Substitutions in a nanobody against an aspartate aminotransferase family protein

A largely helical surface that mixes charged and hydrophobic side chains poses a chemical problem: a binder must cover the nonpolar groups without leaving buried polar ones unpaired. The surface here belongs to an aspartate aminotransferase family protein from Actinomycetota, possibly a single domain of it. All structures and binding effects below are computed, and none is measured in a laboratory.

Target sequence: MEQTLAVAAGAEEAIGRLDYVEMVRPRQLSVVTFRRIGWTPQEYQEWSESLLRAHFAFVTPTRHGEETVARFAIVNPRTTREDIVAILETMA

Starting nanobody: QVQLQESGGGLVQPGGSLRLSCAASGSILDFLDEGWYRQVPGKERELVATIFRGGAALFADSARGRFTISRGNAKNTVYLQMNNLKPEDTAVYYCWSRTRENRTPDTWGQGTQVTVSS

Computed backbone of the complex, before any changes:
Amino acid sequence: MEQTLAVAAGAEEAIGRLDYVEMVRPRQLSVVTFRRIGWTPQEYQEWSESLLRAHFAFVTPTRHGEETVARFAIVNPRTTREDIVAILETMA
Amino acid sequence: QVQLQESGGGLVQPGGSLRLSCAASGSILDFLDEGWYRQVPGKERELVATIFRGGAALFADSARGRFTISRGNAKNTVYLQMNNLKPEDTAVYYCWSRTRENRTPDTWGQGTQVTVSS
Repeated sequence: MEQTLAVAAGAEEAIGRLDYVEMVRPRQLSVVTFRRIGWTPQEYQEWSESLLRAHFAFVTPTRHGEETVARFAIVNPRTTREDIVAILETMA
Repeated sequence: QVQLQESGGGLVQPGGSLRLSCAASGSILDFLDEGWYRQVPGKERELVATIFRGGAALFADSARGRFTISRGNAKNTVYLQMNNLKPEDTAVYYCWSRTRENRTPDTWGQGTQVTVSS
């Protein structure tokens, strides 16, 4: 079984390598809060709906202050780094 | 309302390949996502692949590594390339195209039959 904390650390590392997303704050256990640079709340909404329909329910828009941002909540031990990378690519 | 027509199915041997097409009658320039699911008679539909607005794709575990999904240049057609087909891929394949104006498409085409058998 894959460790959820290890996958979350990998998510943080992957976000750091991309130029269209960035961390909002340091990772908090298995919760990774990040933003897609330039997205509006509507863009987050539409993206989140597409992910839910694709059966990826562990990624949701959330609030950080007055800003809408994205959050990985990696609590399912079957979630993989490959899943994370694939999701980040849908945000490009 | 957009009408979808699936095609490209057929009978193939294990290990073979097929390319499915989903043609839309109408404009889908403002789509949110598109994709394919499949259904074996008497069973629930199974998600196969989703292509996002920007061209990135997500796949069900059963399809990952063997299938690819793409959109045609005019954005009226979605393709599912299926390689290394296995008997468990036998099903009727249906496509969808979700748009800002039709966020919960509930109309299904006839589908296209894919049969993988020796």

Residues are numbered sequentially along each chain, not by an antibody scheme. Each mutant is compared with the parent, the best design up to that point.

The first mutant carries G54W and L58M in the binder's CDR2 loop. Gly54 has no steady contact, while Leu58 rests on target Phe56, Ala86 and Thr90. The mutant comes out ahead in the prediction and becomes the parent. In a shifted pose, Trp54 lies against target Trp39 and Trp47 and hydrogen-bonds to the Thr90 backbone, and Met58 meets target Leu51, Phe56 and Thr90. Better hydrophobic burial is a likely reason, though neither substitution is tested alone.

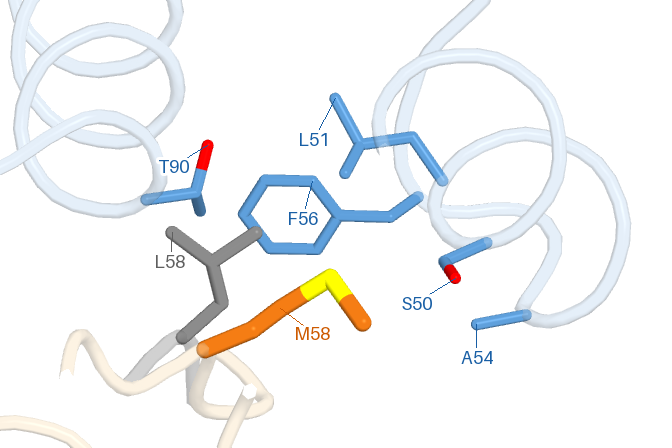
L58M near target Leu51, Phe56 and Thr90, with the old binder laid onto the new pose, the old side chain gray, the new one orange and target residues blue. Dashes in these pictures mark polar contacts in a single prediction; the text counts only contacts that most of the models share.

W54R and M58L alter those same contacts, and E101R changes a CDR3 residue with no steady partner. By the model, this mutant is far less likely to bind. No reliable pose emerges. Since the starting design accommodates Leu58, the new arginines are the likelier cause.

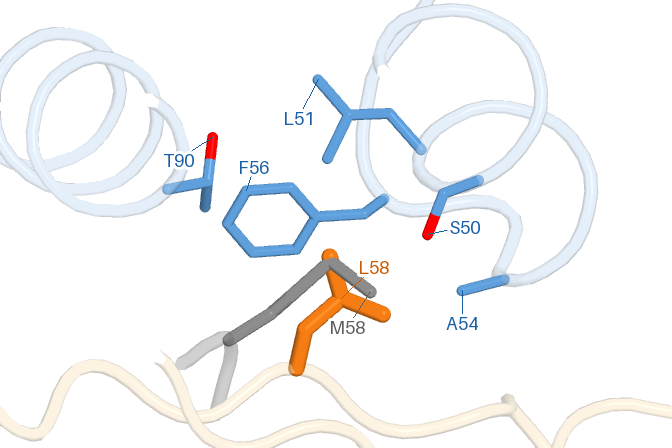
M58L beside target Leu51, Phe56 and Thr90.

M58T alone replaces the methionine lying on target Leu51, Phe56 and Thr90. The modelled interaction gets much weaker, and the binder cannot be placed with confidence. Threonine is probably too short and polar for this hydrophobic patch.

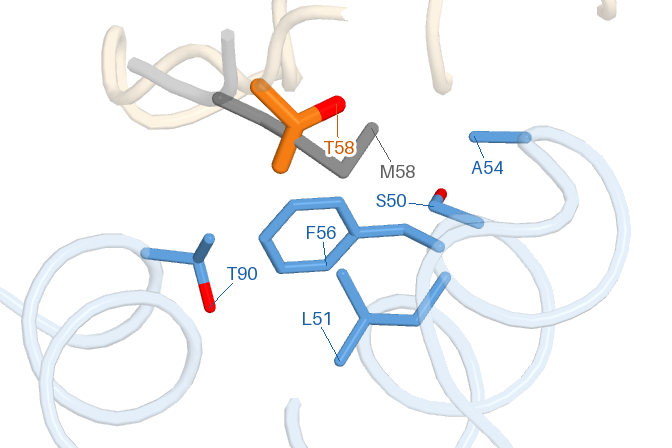
M58T with target Leu51, Ala54, Phe56 and Thr90.

Next, W54R removes the ring that meets the target's tryptophans, and M58I changes the same methionine. The prediction puts this mutant far behind. Arg54 sits near the like charge of target Arg36, and Ile58 keeps target Phe56 and Thr90 but misses Leu51. Repulsion and poorer packing may both contribute.

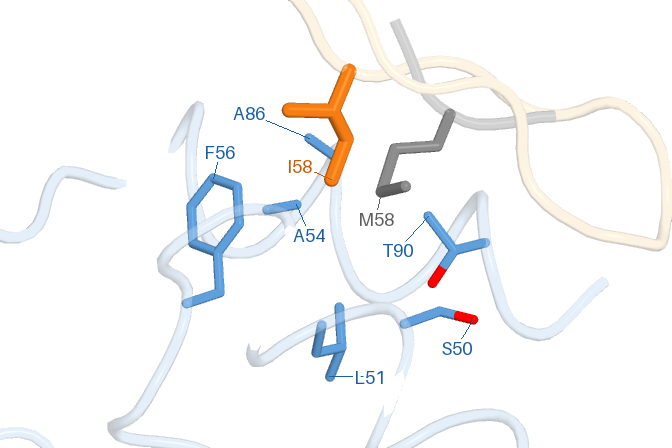
M58I among target Leu51, Phe56, Ala86 and Thr90.

F52Y, A56L and D106N form the following mutant. Binder Phe52 touches target Ser50, Leu51 and Thr90, binder Ala56 touches target Thr90 and Ala92, and binder Asp106 pairs with target Arg53. Binding becomes far less likely, by the model, and no dependable pose is found. Crowding in CDR2 or the lost ion pair could be responsible.

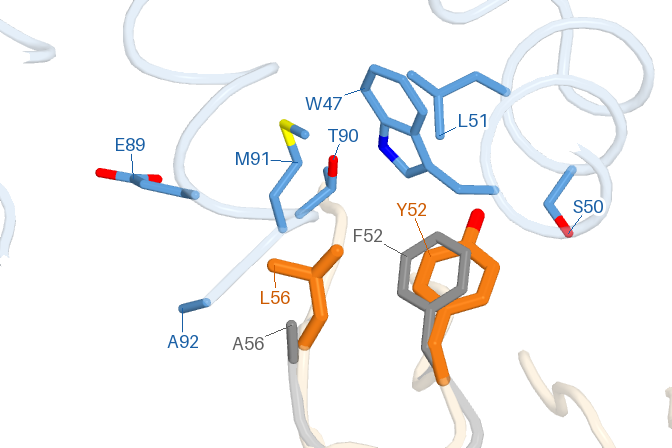
F52Y and A56L, laid onto the parent's pose, near target Ser50, Leu51, Thr90 and Ala92.

D33M replaces a CDR1 aspartate that hydrogen-bonds to target Ser50. The modelled interaction gets stronger, and the substitution is carried forward. Met33 packs against that serine, while salt bridges from binder Arg53 to target Glu46 and from binder Asp106 to target Arg53 disappear. A neutral side chain may be cheaper to bury here than a carboxylate.

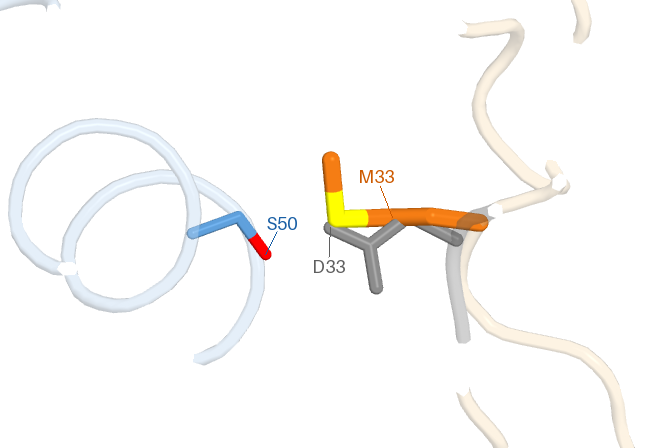
D33M next to target Ser50.

A56G removes the binder methyl group that touches target Thr90 and Ala92. This mutant falls far behind in the prediction. Gly56 makes a backbone hydrogen bond with target Ala92, but binder Met58 loses target Leu51 and Thr90. In this setting, the new bond apparently fails to repay the lost packing.

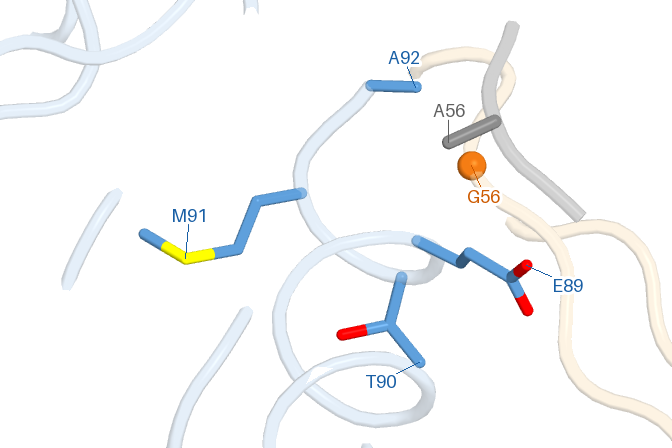
A56G alongside target Glu89 through Ala92.

Another mutant combines L32Q, F52W and D106G. In the parent, Leu32 leans on target Glu46, Phe52 covers target Ser50 and Thr90, and Asp106 only grazes target Arg53. The model finds it far less likely to bind and gives no trustworthy pose. Tryptophan may be too large at 52, but the other substitutions are not ruled out.

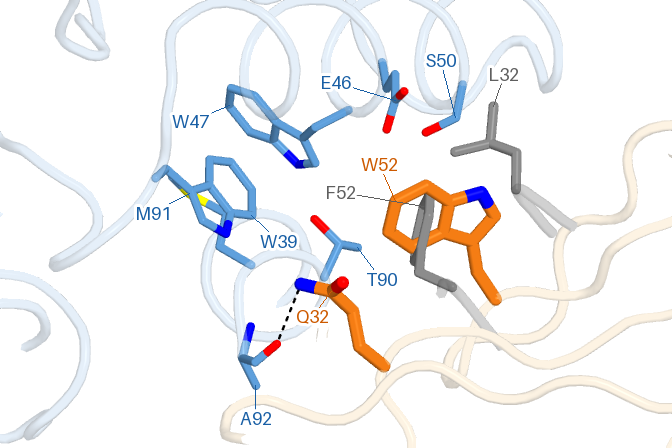
F52W and L32Q near target Glu46, Trp47, Ser50 and Thr90.

R98H changes a CDR3 arginine that lies against target Arg53 despite their like charges. The result is a much weaker modelled interaction. His98 hydrogen-bonds to that arginine, yet binder Trp54, Ala56 and Met58 lose target Trp39, Ala92 and Leu51, respectively. The local improvement seems to come at the expense of CDR2's fit.

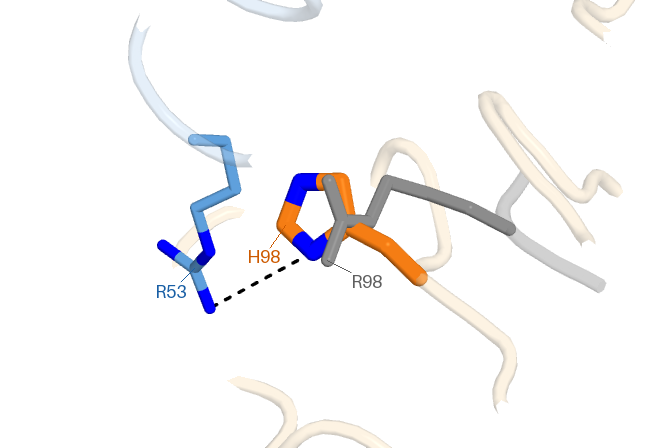
R98H with target Arg53.

A57T alters a CDR2 residue that just brushes target Glu89 and Thr90, and P105R a CDR3 residue with no steady contact. Together they come out far behind in the prediction. Contacts at both positions are unchanged and do not explain the loss, although removing proline might loosen CDR3.

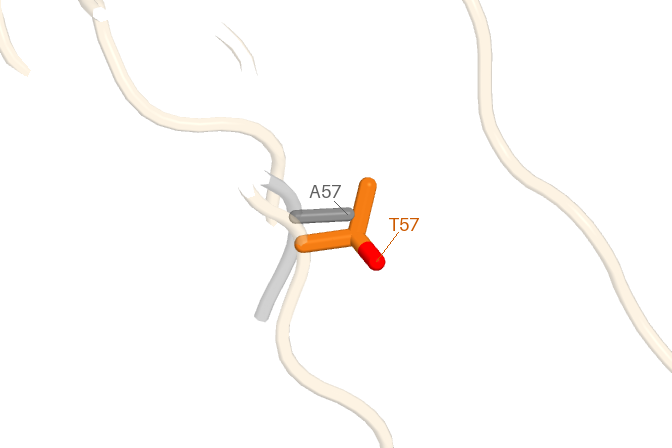
A57T, with no target residue close enough to draw.

F59W enlarges a CDR2 side chain in marginal contact with target Phe56. The modelled interaction stays about the same, and the parent is retained. Trp59 is equally peripheral, so its extra surface probably goes unused.

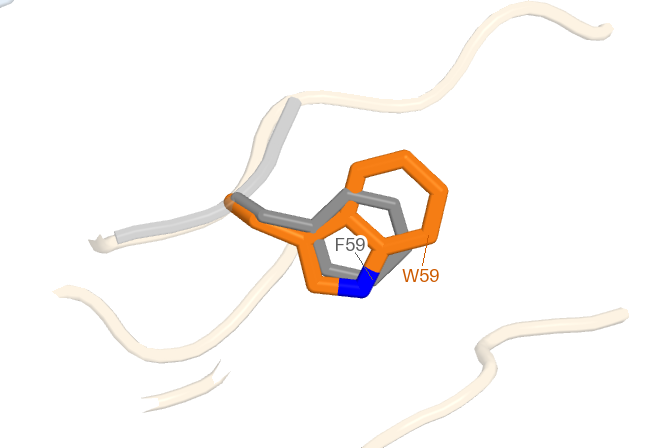
F59W, with no target residue near enough to show.

L32F, F52Y and F59L then change the binder residues that meet target Glu46, cover target Ser50 and Thr90, and skim target Phe56, respectively. By the model, the mutant is less likely to bind. Phe32 spreads over target Gln42, Glu43 and Glu46, and Tyr52 meets target Trp47 and hydrogen-bonds to Ser50, while Leu59 stays peripheral. Lost salt bridges, from binder Arg64 to target Glu89 and binder Arg100 to target Glu46, may outweigh these gains.

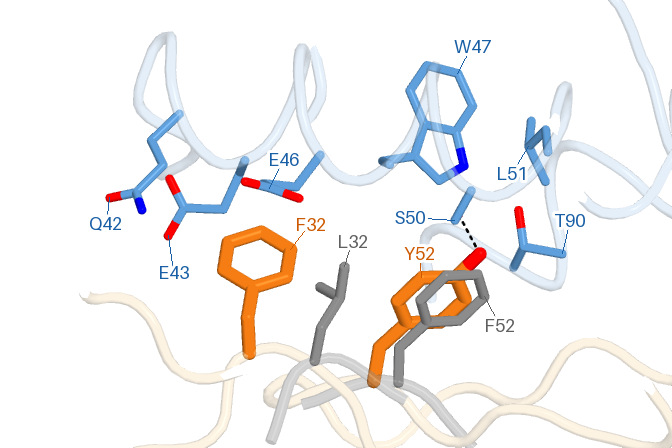
F52Y and L32F near target Glu43, Glu46, Trp47 and Ser50.

F59I alone changes the residue at the edge of target Phe56. It comes out behind in the prediction. Ile59 has just as little contact, but binder Phe52 loses target Thr90, which suggests that the branched side chain disturbs CDR2 indirectly.

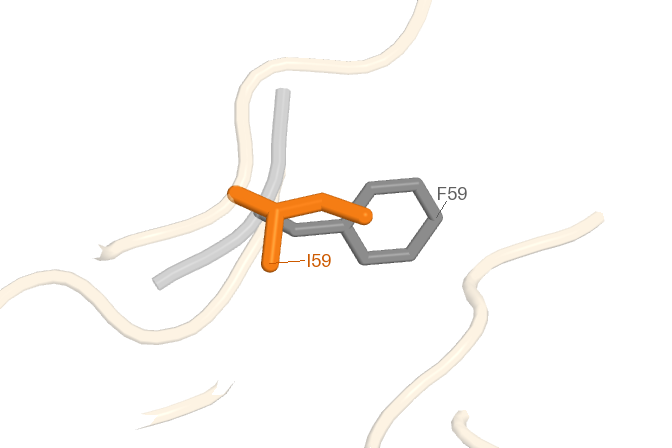
F59I, with no target residue in drawing range.

W54R is now combined with A57T and D106E. Binder Trp54 engages target Trp39, Trp47 and the Thr90 backbone, whereas Ala57 and Asp106 hardly reach the target. The modelled interaction weakens greatly, leaving no convincing pose. Every mutant with Arg54 fares badly, which points to the lost tryptophan without isolating it.

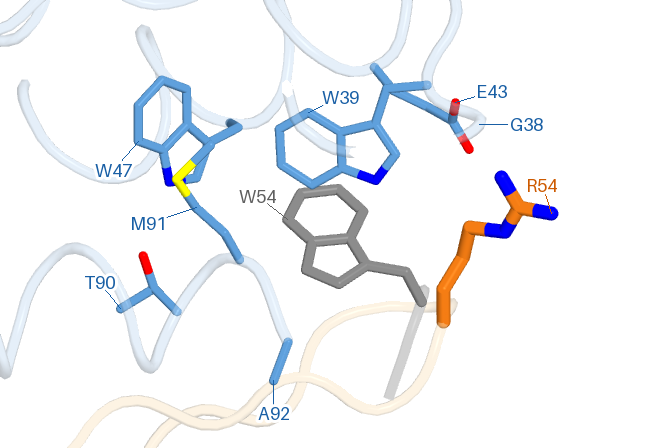
W54R, laid onto the parent's pose, near target Trp39, Trp47 and Thr90.

M58T, R98S and R100F replace the binder's methionine on the hydrophobic patch, its arginine against target Arg53 and its arginine paired with target Glu46. The mutant is far less likely to bind, by the model, and its placement is uncertain. M58T has a similar effect alone and may be sufficient here.

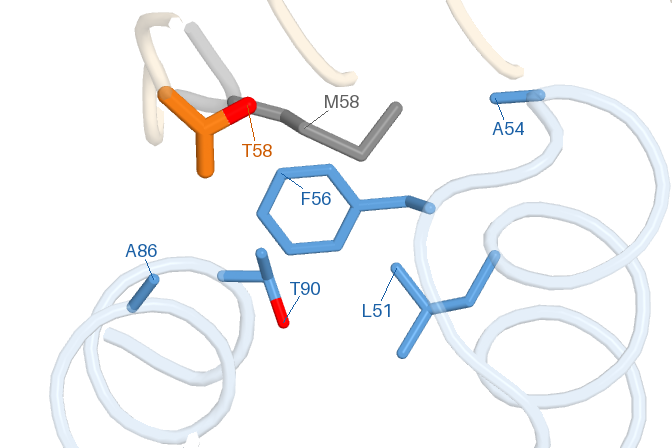
M58T beside target Leu51, Phe56, Ala86 and Thr90.

A57L enlarges the binder alanine at the fringe of target Glu89 and Thr90. The mutant comes out roughly level in the prediction and is not kept. Leu57 adds no real contact, probably because its side chain points away from the target.

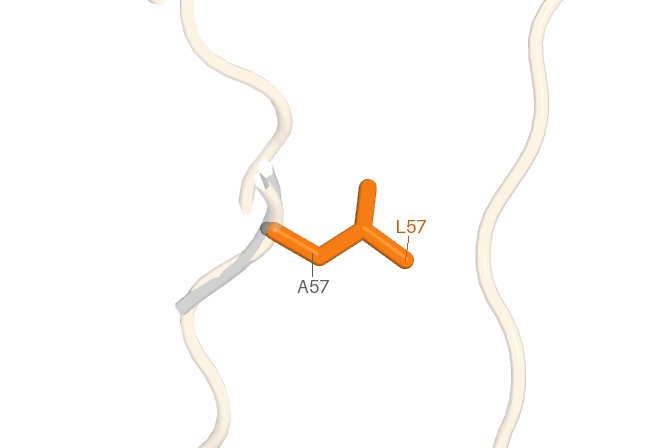
A57L, with no target residue close enough to appear.

M33N, R98W and R100Y change the binder's contacts with target Ser50, Arg53 and Glu46, respectively. The modelled interaction gets weaker. Trp98 covers target Glu46, Glu49 and Arg53, and Tyr100 covers target Gln42, Gln45 and Glu46, but Asn33 makes almost no contact. The binder's Arg100 and Arg64 salt bridges are both gone, and rings on a polar surface may be a poor replacement.

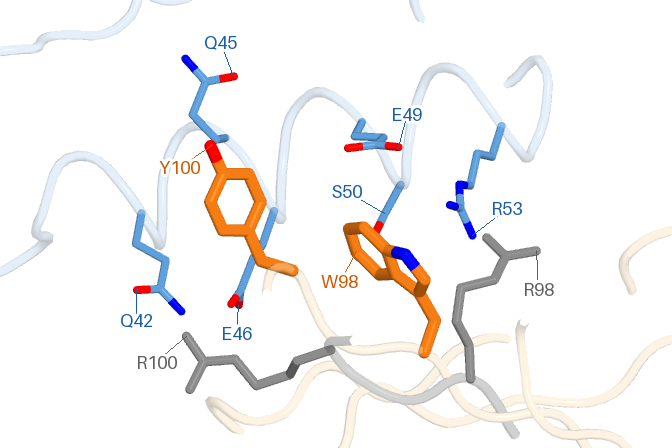
R98W and R100Y near target Gln42, Glu46, Glu49 and Arg53.

A56D puts a carboxylate in place of the binder methyl touching target Thr90 and Ala92. The prediction places it far behind, with no credible pose. A negative charge is probably hard to accommodate so close to the target's backbone carbonyls and acidic Glu89.

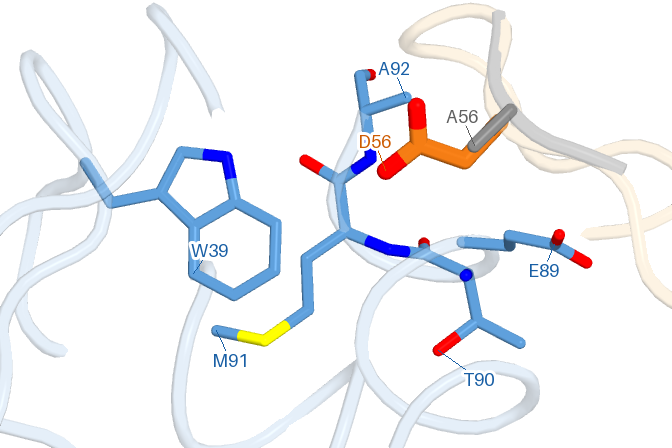
A56D, laid onto the parent's pose, near target Glu89, Thr90 and Ala92.

A56G, A57T and T99S are then combined. Binder Ala56 touches target Thr90 and Ala92, Ala57 brushes target Glu89 and Thr90, and Thr99 in CDR3 has no steady partner. This mutant is more likely to bind, by the model, and becomes the parent. Gly56 bonds backbone to backbone with target Ala92, as Thr57 does with target Glu89 and Thr90. Binder Met58 keeps its packing and adds target Ala54, while Ser99 remains free. A56G fares badly alone, as does A57T in other combinations, so the substitutions probably cooperate to seat the loop. A role for T99S cannot be excluded.

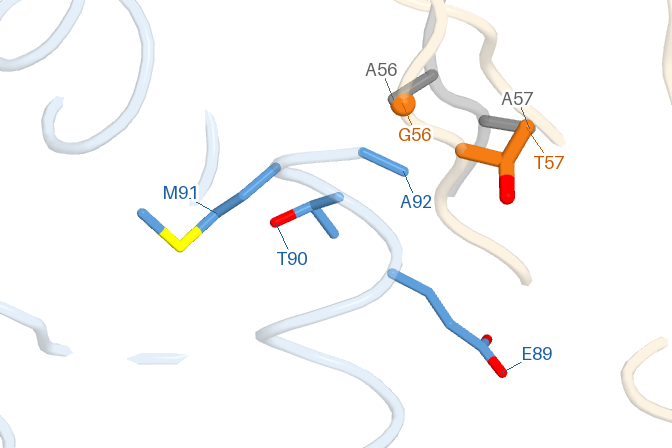
A56G and A57T alongside target Glu89 through Ala92.

This design, carrying D33M, G54W, A56G, A57T, L58M and T99S, is the best overall. It comes out far ahead of the start in the prediction, with a confidently modelled interface.

Final nanobody: QVQLQESGGGLVQPGGSLRLSCAASGSILDFLMEGWYRQVPGKERELVATIFRWGGTMFADSARGRFTISRGNAKNTVYLQMNNLKPEDTAVYYCWSRSRENRTPDTWGQGTQVTVSS

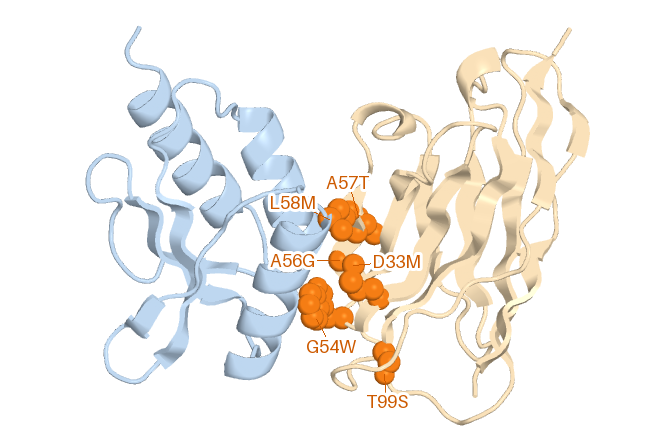
The final complex, with the target pale blue, the binder pale orange and side chains that differ from the start as orange spheres.

The predictions favor an interface centered on CDR2. Its core is a tryptophan at binder position 54 against target Trp39 and Trp47, a phenylalanine at 52 over target Ser50 and Leu51, and a long, flexible hydrophobic residue at 58 on target Leu51, Ala54, Phe56 and Thr90. Binder Gly56 and Thr57 add backbone bonds to the target's C-terminal end, but are favored only together and in the company of Ser99. Around this core, the model prefers methionine to aspartate at binder position 33. The best design also keeps Leu32 against target Glu46, Arg98 against target Arg53, and arginines at 53, 64 and 100 facing the target's glutamates.

The predictions argue against a short polar residue at binder position 58, aspartate at 56, isoleucine at 59 and histidine at 98. With less certainty, they also disfavor arginine at 54 and larger side chains at 52. Extra bulk at 57 or 59 brings no predicted gain, and a new contact tends not to help when it displaces the existing packing or salt bridges.